# Editing a nanobody against SsrA-binding protein

The target, SsrA-binding protein from Gammaproteobacteria: MSQTKSSTIALNRRARHEFFIEERFEAGLSLLGWEVKSLRAGKCNLTDAYVLLKNNEAWVIGVHIQPLIAASTHVIADPTRTRKLLLRAREIDRLFGEVKQKGHTCIPLAMYWSGGRAKIEIALVKGKQLHDKRDAEKDRDWKREKARVMRNRG

The starting nanobody, numbered sequentially along its chain: QVQLVESGGGSVQAGGSLRLSCAASGVFKLFKDMGWFRQAPGKQREFVAAIRRKSGSTYYADSVKGRFTITRDNAKNTMYLQMDSLKPEDTAVYYCNARLKMSEGISRNYWGQGTQVTVSS

Predicted complex (target, then binder):
């Protein structure tokens, strides 16, 4: 019986405001060397991040890892590059099945150190759209206007 | 954190031109679509132009077709609105918008703070 010991790198505080958390998973990350160094310095933000499921793989989008100032000029560091998640095939199948449901998505909740490696907790979530009428009203107006313009062009 | 910053607004005479820029930070390459809206005093915010990320297809409100051109520069993470043949009725605060679709029924919309365009007769 192993107990998880972790040192938190980043938390996604926005997630609790937007979503009901339904199910959680721990995933590994496919990281570049400069990203590992930046994470050791605590340079990570998850606020705008989400999980993309494509080609039977899981990817985390919008995780911001800030390059260290001492990063070599020979390294092209994209702070928000798409990063592959390392999950079991059964877990990927589970995520694919649930994210197809309307109003459901997958988001990262936290990033942390475990066993000397960076891990990310992701969650299947359901949106809380009923409580933010201003954002829903603006989104509805944009969708209506965009659909009108696209219909008129053919 | 996603931020959209507009620039290029100002005052011009009718028939003149302006070019608006919207610089994006964060997940610029992942927005499904980006666009421009405008709001004149006492009026509702109205759609001006949009561009889809993947196809590059452009869309315009009828009131600006043939006069405005939306473009995108992926290398600079910037969207532009070229506004030609400006009219006094184009006077408004222009807002950059970007939409990130996370899944069916869940989207995030990001808005800039706006840039003023004033067209004198």
């Amino acid at each position: 019986m192993s107990q998880t010991k972790s040192s938190t790198i980043a938390l996604n505080r926005r997630a609790r405001h937007e979503f009901f958390i339904e199910e959680r998973f721990e995933a590994g990350l496919s990281l570049l060397g400069w990203e590992v160094k930046s994470l050791r310095a605590g340079k990570c933000n998850l606020t705008d991040a989400y999980v993309l499921l494509k080609n039977n793989e899981a990817w985390v989008i919008g995780v911001h890892i800030q390059p260290l100032i001492a990063a070599s000029t020979h390294v092209i560091a994209d702070p928000t590059r798409t990063r592959k998640l390392l999950l079991r095939a059964r877990e990927i199948d589970r995520l694919f099945g649930e994210v197809k449901q309307k109003g459901h998505t997958c988001i990262p909740l936290a990033m942390y150190w475990s066993g000397g490696r960076a891990k990310i907790e992701i969650a299947l979530v359901k949106g809380k759209q009923l409580h933010d009428k201003r954002d829903a009203e603006k989104d509805r107006d944009w969708k209506r206007e965009k659909a009108r313009v696209m219909r008129n062009r053919g | 954190q996603v931020q959209l910053v507009e620039s290029g607004g100002g005052s011009v005479q009718a028939g003149g031109s302006l070019r608006l820029s919207c610089a994006a930070s964060g997940v610029f390459k992942l927005f499904k679509d980006m666009g421009w809206f405008r709001q004149a005093p006492g009026k509702q915010r109205e759609f001006v132009a949009a561009i889809r990320r993947k196809s590059g297809s452009t869309y315009y409100a009828d009131s600006v077709k043939g006069r405005f051109t939306i473009t995108r520069d992926n290398a600079k993470n910037t969207m532009y609105l070229q506004m030609d043949s400006l009219k006094p009725e184009d006077t408004a605060v222009y807002y950059c918008n970007a939409r990130l679709k996370m899944s069916e029924g869940i989207s995030r919309n990001y808005w800039g703070q706006g840039t003023q365009v004033t067209v004198s007769s």

All structures and changes in binding were predicted computationally, and none was confirmed by measurement.

## R99Y/S103F/N109R

In the binder's CDR3, R99 lay near the target's like-charged K146, N109 grazed W142, and S103 rested on T105 while hydrogen-bonding to the H104 backbone. For this variant, predicted binding deteriorated sharply. No reliable complex emerged. Phenylalanine cannot reproduce serine's hydrogen bond, but any of the edits could have been responsible.

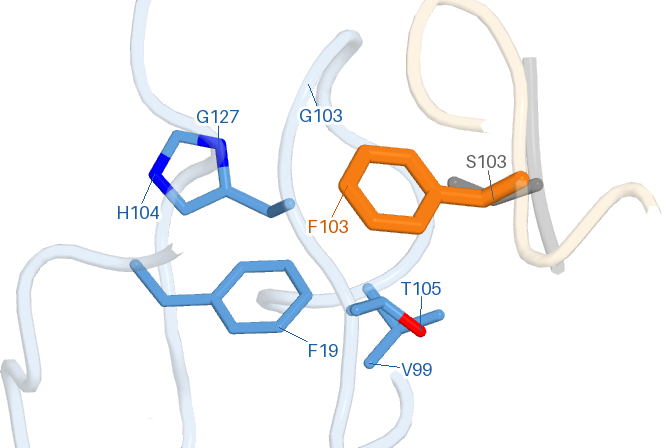
S103F near target residues F19, H104 and T105, with the old side chain gray, the new one orange and the target blue. Only one of the repeated predictions is pictured each time, with dashes for its possible hydrogen bonds; the discussion ignores those that don't recur across predictions.

## D33F/R108D/Y110V

D33 in CDR1 formed a salt bridge with the target's K146. In CDR3, R108 paired with the target's E18, lay against R14 and hydrogen-bonded to the D48 backbone, while Y110 also bonded to D48. When introduced together, these edits were predicted to impair binding severely. The binder's placement became uncertain, plausibly because both salt bridges were removed and an aspartate now faced acidic residues.

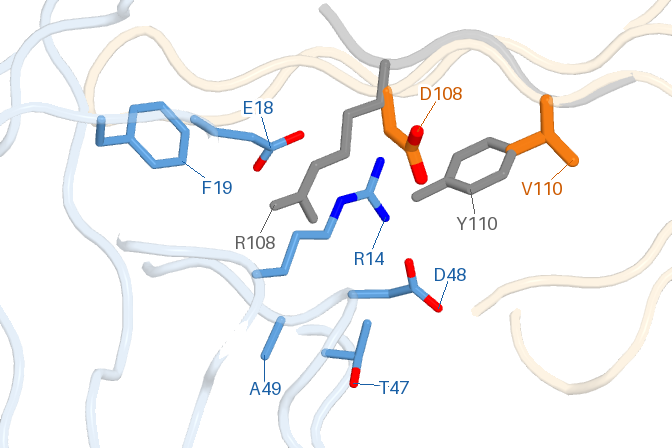
R108D/Y110V laid onto the earlier pose, near target residues R14, E18 and D48.

## S57T

The edit S57T added a methyl group to a CDR2 residue with no lasting target contact. The computed outcome for binding was no real change. Threonine also stayed clear of the target, and although framework R45 gained a salt bridge to the target's D141, the edit was not kept.

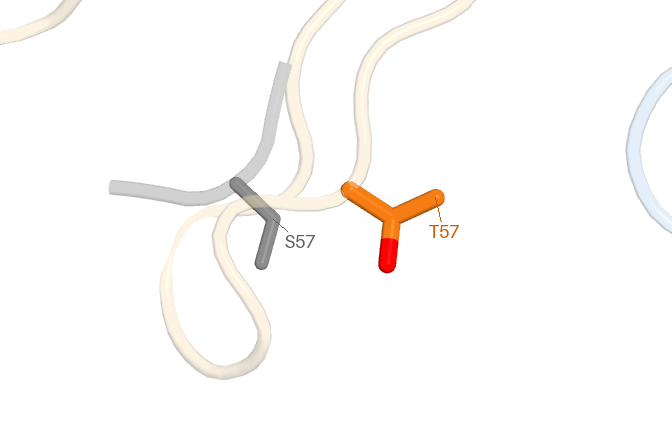
S57T, with no target residue close enough to be drawn.

## L30M

L30 in CDR1 leaned against the target's I61. The predicted effect of L30M was that binding became neither stronger nor weaker. Methionine reached the target's Y50 as well as I61, but binder R108 lost its bond to the D48 backbone. These changes may have cancelled, and leucine stayed.

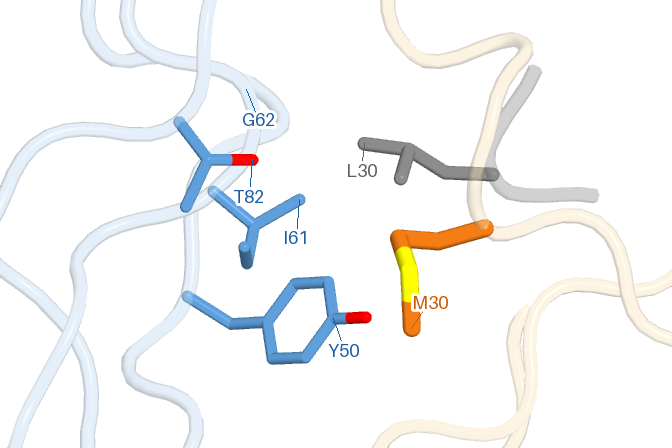
L30M beside target residues Y50 and I61.

## I106V

I106 in CDR3 sat against the target's F19, G103, H104 and T105. For the I106V variant, modelled binding improved. Valine kept all those partners, while binder R45 gained contact with K138 and binder E104 lost contact with K102. The smaller branched side chain may have fitted more easily, though the contacts gave no clear explanation. This variant became the working design.

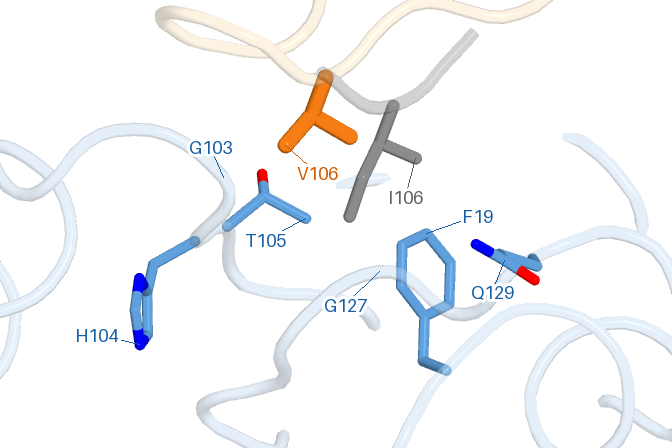
I106V among target residues F19, G103, H104 and T105.

## K101S/R108K/Y110R

In CDR3, K101 only brushed the target's Y50, whereas R108 and Y110 engaged the patch around E18 and D48. In the working design, these edits were predicted to impair binding greatly. No dependable pose remained. Lysine keeps arginine's charge but lacks its flat, multiply hydrogen-bonding head, and R110 would bring another positive charge near the target's R14. Either could have contributed.

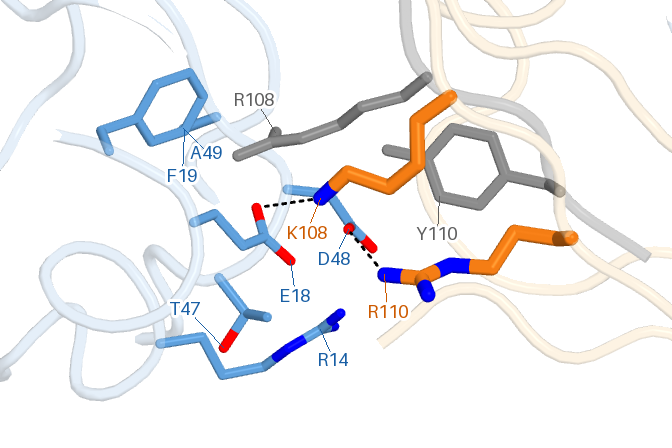
R108K/Y110R near target residues R14, E18 and D48.

## R52E/G105T/N109Q

R52 in CDR2 lay on the target's M150. In CDR3, G105 skimmed the target's K102 and G103, and N109 skimmed D139. With all three replaced, the predicted outcome was essentially unchanged binding. Binder E52 formed a salt bridge with K146, binder T105 bonded to the G103 backbone, and Q109 bonded to D139, but binder E104 lost its backbone bond to G103. Exposed polar contacts compete with water, which may explain the lack of gain. The edits were set aside.

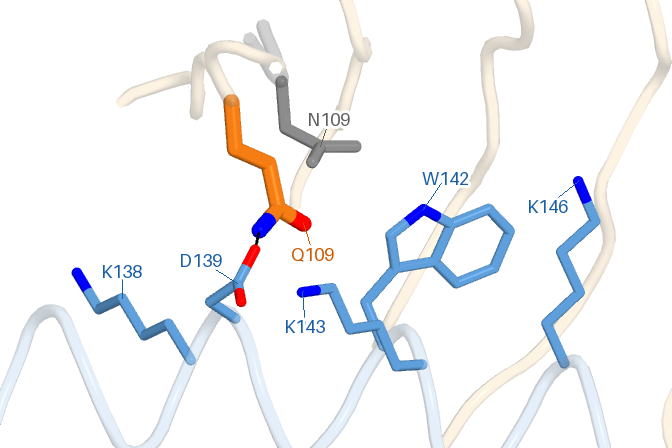
N109Q near target residues D139, W142 and K143.

## L30F/R108H

L30 in CDR1 touched the target's I61, and R108 in CDR3 linked E18 to the D48 backbone. The predicted effect of L30F/R108H was much weaker binding. The complex could not be modelled with confidence. Histidine is shorter than arginine and mostly neutral, so it probably could not maintain that link, although crowding by F30 was also possible.

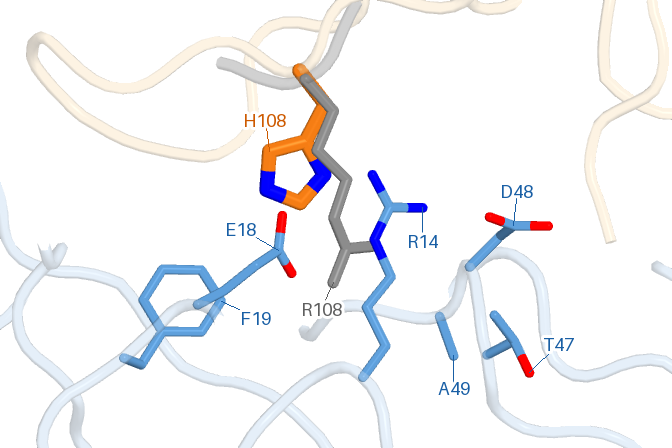
R108H laid onto the earlier pose, near target residues R14, E18 and D48.

## R52E/L100Q

R52 in CDR2 rested on the target's M150, and L100 in CDR3 on its Y50. For this variant, binding was expected to improve. Q100 kept the Y50 contact and added a hydrogen bond to the D48 backbone, while binder K29 gained one to the T80 backbone. Glutamine seemed suited to a site where an aromatic ring adjoins an available backbone group. E52 made no persistent contact, but may have helped by removing positive charge near the target's K146. Both edits entered the working design.

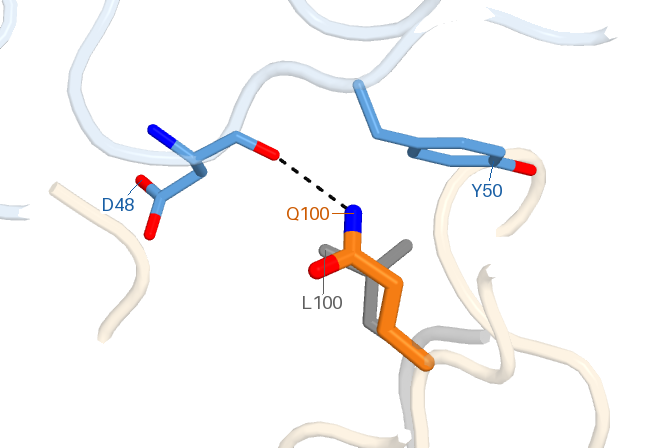
L100Q beside target residues D48 and Y50, with the old binder laid onto the new pose.

## M102L/E104G/G105S

In CDR3, M102 touched the target's F19, Y50 and T105, E104 shared a backbone hydrogen bond with G103, and G105 made only glancing contacts. When introduced together, the edits were predicted to improve binding. L102 retained Y50 and T105, while G104 and S105 met the target only lightly. Binder S103 exchanged its bond to the H104 backbone for bonds to the V51 backbone and T105, and R108 gained one to the A49 backbone. Glycine's flexibility may have let the loop settle against the target's strands. All three edits were carried forward.

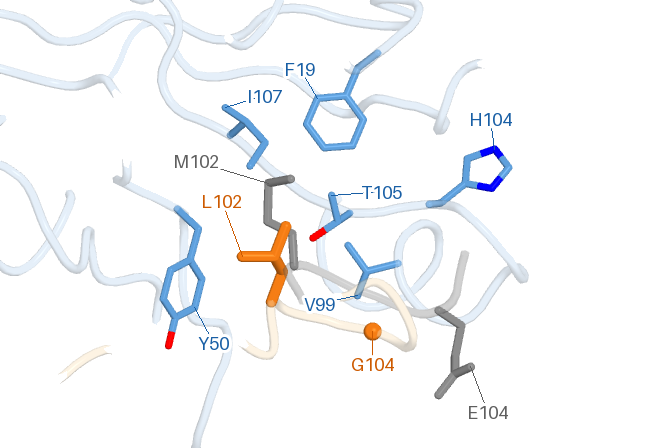
M102L/E104G near target residues F19, Y50, H104 and T105.

## K29S/V106I

K29 in CDR1 paired with the target's D78 and hydrogen-bonded to T80, while V106 in CDR3 lay on G103, H104 and T105. After both were changed, the computed outcome was about the same binding. S29 lost lysine's contacts, whereas I106 added contact with the target's F19. Either the effects offset each other or neither mattered much in this context. The working design stood.

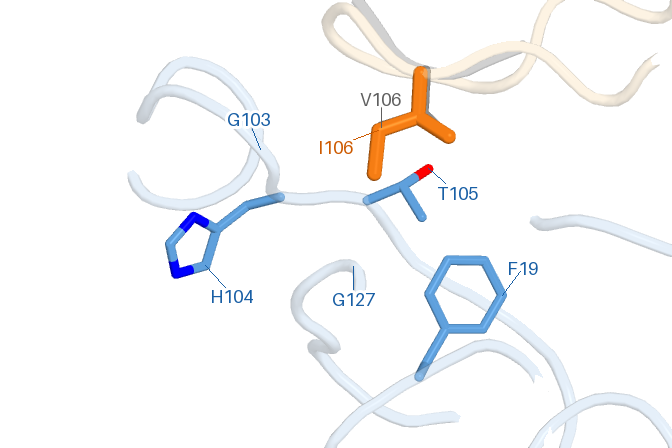
V106I among target residues F19, G103, H104 and T105.

## F31L/K32H/M34L/S57T

None of these residues, three in CDR1 and one in CDR2, had a stable target contact. The predicted effect of the edits was stronger binding. T57 just reached the target's R153, the other three stayed away, and binder L30 gained contact with Y50 as K29 lost its salt bridge to D78. These contacts hardly explained the gain. Since S57T alone had been neutral earlier, a reshaped CDR1 was a plausible cause. This variant became the working design.

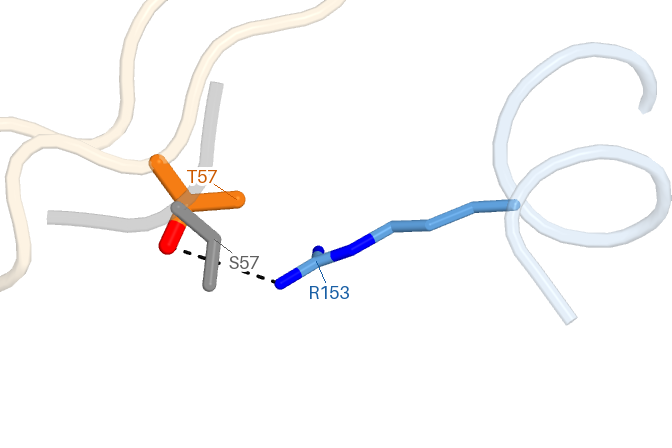
S57T near target residue R153.

## N97D/L102A/S103K/N109G

In CDR3, N97 grazed the target's W142, L102 lay on Y50 and T105, S103 bonded to V51 and T105, and N109 bonded to D139. For this variant, modelled binding deteriorated drastically. No credible pose was found. Alanine would surrender hydrophobic contact and lysine might not fit where serine met the backbone, but the individual effects could not be separated.

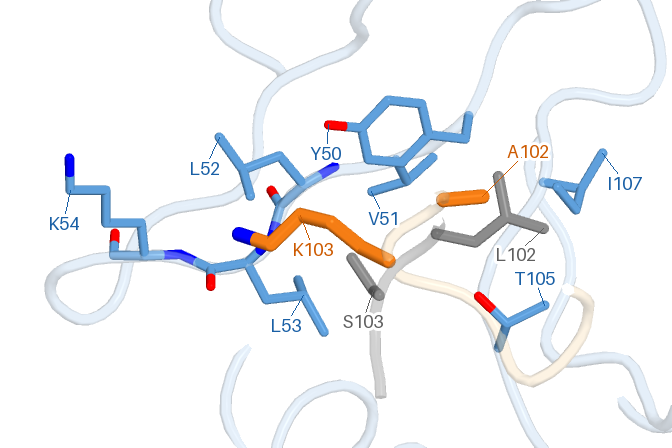
L102A/S103K laid onto the earlier pose, near target residues Y50, V51 and T105.

## K101R/L102E/R108K

In CDR3, K101 lightly touched the target's Y50, L102 covered Y50 and T105, and R108 bonded to E18 and the D48 and A49 backbones. In combination, these edits were predicted to impair binding heavily. The binding mode was no longer well defined. Glutamate would put charge into a hydrophobic contact, and lysine probably could not sustain arginine's whole network.

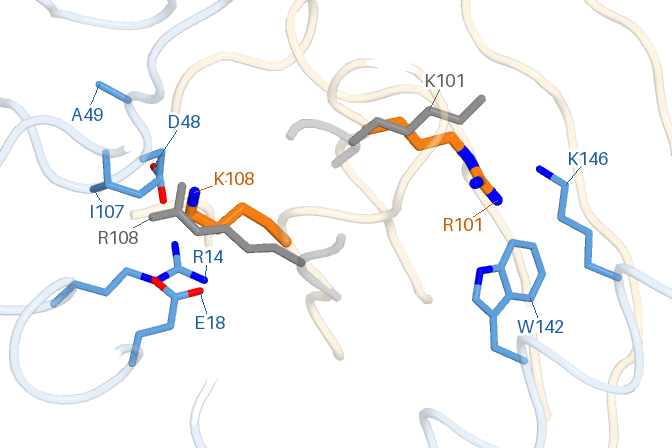
K101R/R108K laid onto the earlier pose, near target residues E18, D48 and A49.

## L102I/Y110R

L102 in CDR3 contacted the target's Y50 and T105, while Y110 lay against R14 and D48 and hydrogen-bonded to both. With these two replaced, the predicted outcome was a steep decline. Again no trustworthy complex formed. Exchanging an aromatic ring for a positive charge beside the target's R14 seemed the likelier cause, though isoleucine's different branching could also have mattered.

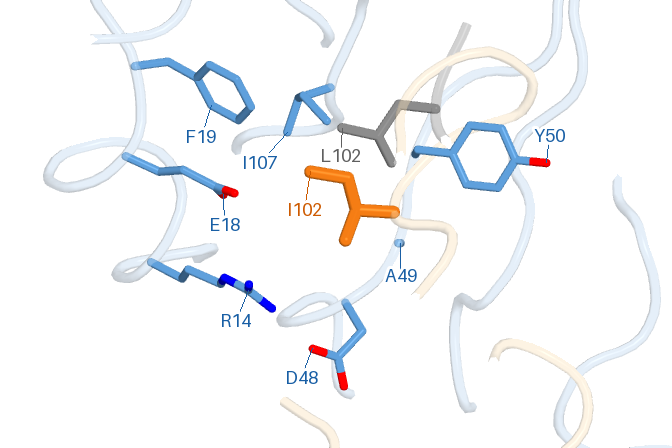
L102I laid onto the earlier pose, near target residues F19 and Y50.

## V106F

V106 in CDR3 nestled against the target's G103, H104 and T105. The computed effect of V106F was weaker binding. Phenylalanine kept T105 and reached F19 and G127, but lost G103 and H104. The ring was probably too bulky to sit where valine and isoleucine had fitted, and valine was retained.

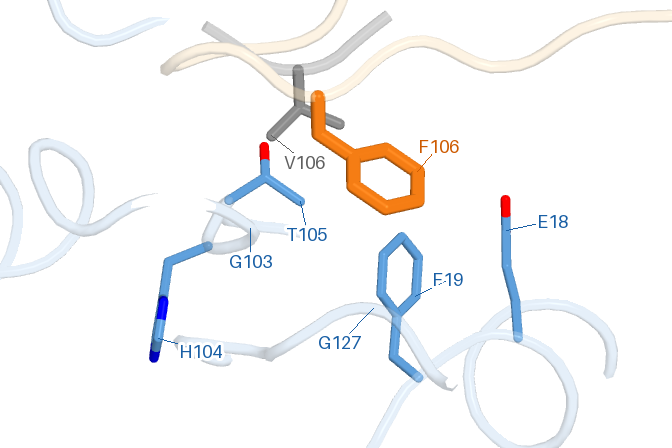
V106F among target residues F19, H104, T105 and G127.

## T57L/R99W/S105T

T57 in CDR2 brushed the target's R153. In CDR3, R99 lay on the target's W142 near K146, and S105 skimmed K102, G103 and H104. For this variant, binding was expected to deteriorate. L57 and the neighboring T58 engaged R153, W99 spread over D139, W142 and K143, and position 105 remained peripheral. However, binder Y110 lost its hydrogen bond to D48. The added bulk may have shifted the binder at that anchor's expense, and the edits were dropped.

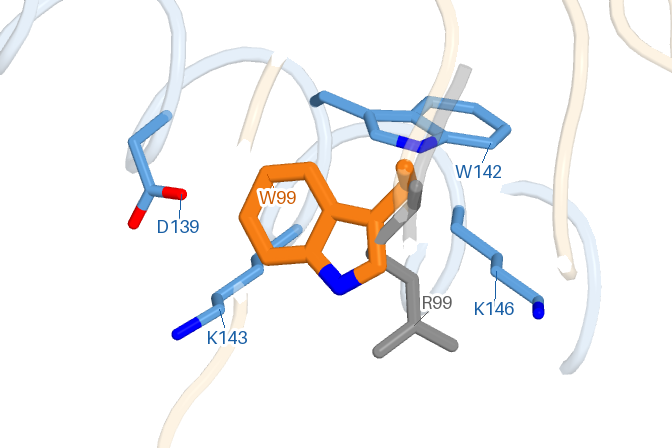
R99W near target residues D139, W142, K143 and K146.

## The final design

The best design carried F31L/K32H/M34L/R52E/S57T/L100Q/M102L/E104G/G105S/I106V. It had a confidently modelled interface and was predicted to bind far better than the starting nanobody.

Its sequence: QVQLVESGGGSVQAGGSLRLSCAASGVFKLLHDLGWFRQAPGKQREFVAAIERKSGTTYYADSVKGRFTITRDNAKNTMYLQMDSLKPEDTAVYYCNARQKLSGSVSRNYWGQGTQVTVSS

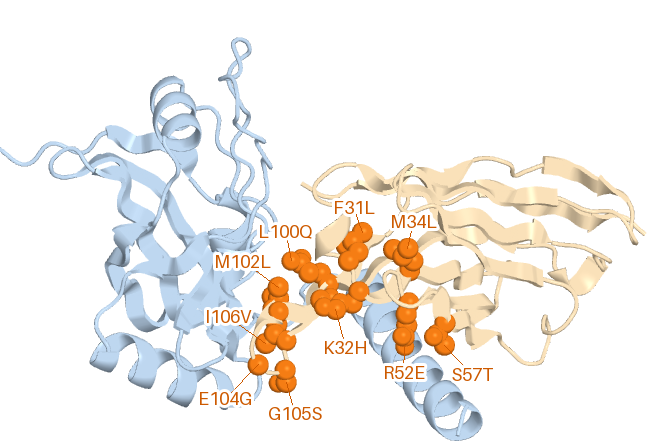
The final complex, with the target pale blue, the binder pale orange and side chains that differ from the start as orange spheres.

## What the target wants from a binder

The predictions favor a CDR3 anchored on the target's R14, E18 and D48. There, binder R108 supplies a salt bridge and backbone hydrogen bonds, and Y110 an aromatic ring with a hydroxyl. Every variant replacing either fared far worse, though each included other edits.

Along the target's strands, the favored binder has glutamine at 100 to reach the D48 backbone, leucine at 102 against Y50 and T105, a small hydrogen-bonding serine at 103, glycine at 104, and a compact branched residue at 106. Of these, only position 106 was tested alone. In CDR1, leucine or methionine at 30 suits the target's I61.

On the target helix bearing W142, V149 and M150, the modelled binder uses aromatic F37, F47 and Y59, together with small A50, and pairs D33 with the target's K146. The aromatics and A50 were never varied.

The predictions argue against a large ring at binder position 106 and, less directly, against bulk at 103, charge at 102 and arginine at 110. They also give little reason to add peripheral contacts at the expense of the hydrogen bonds around the target's D48.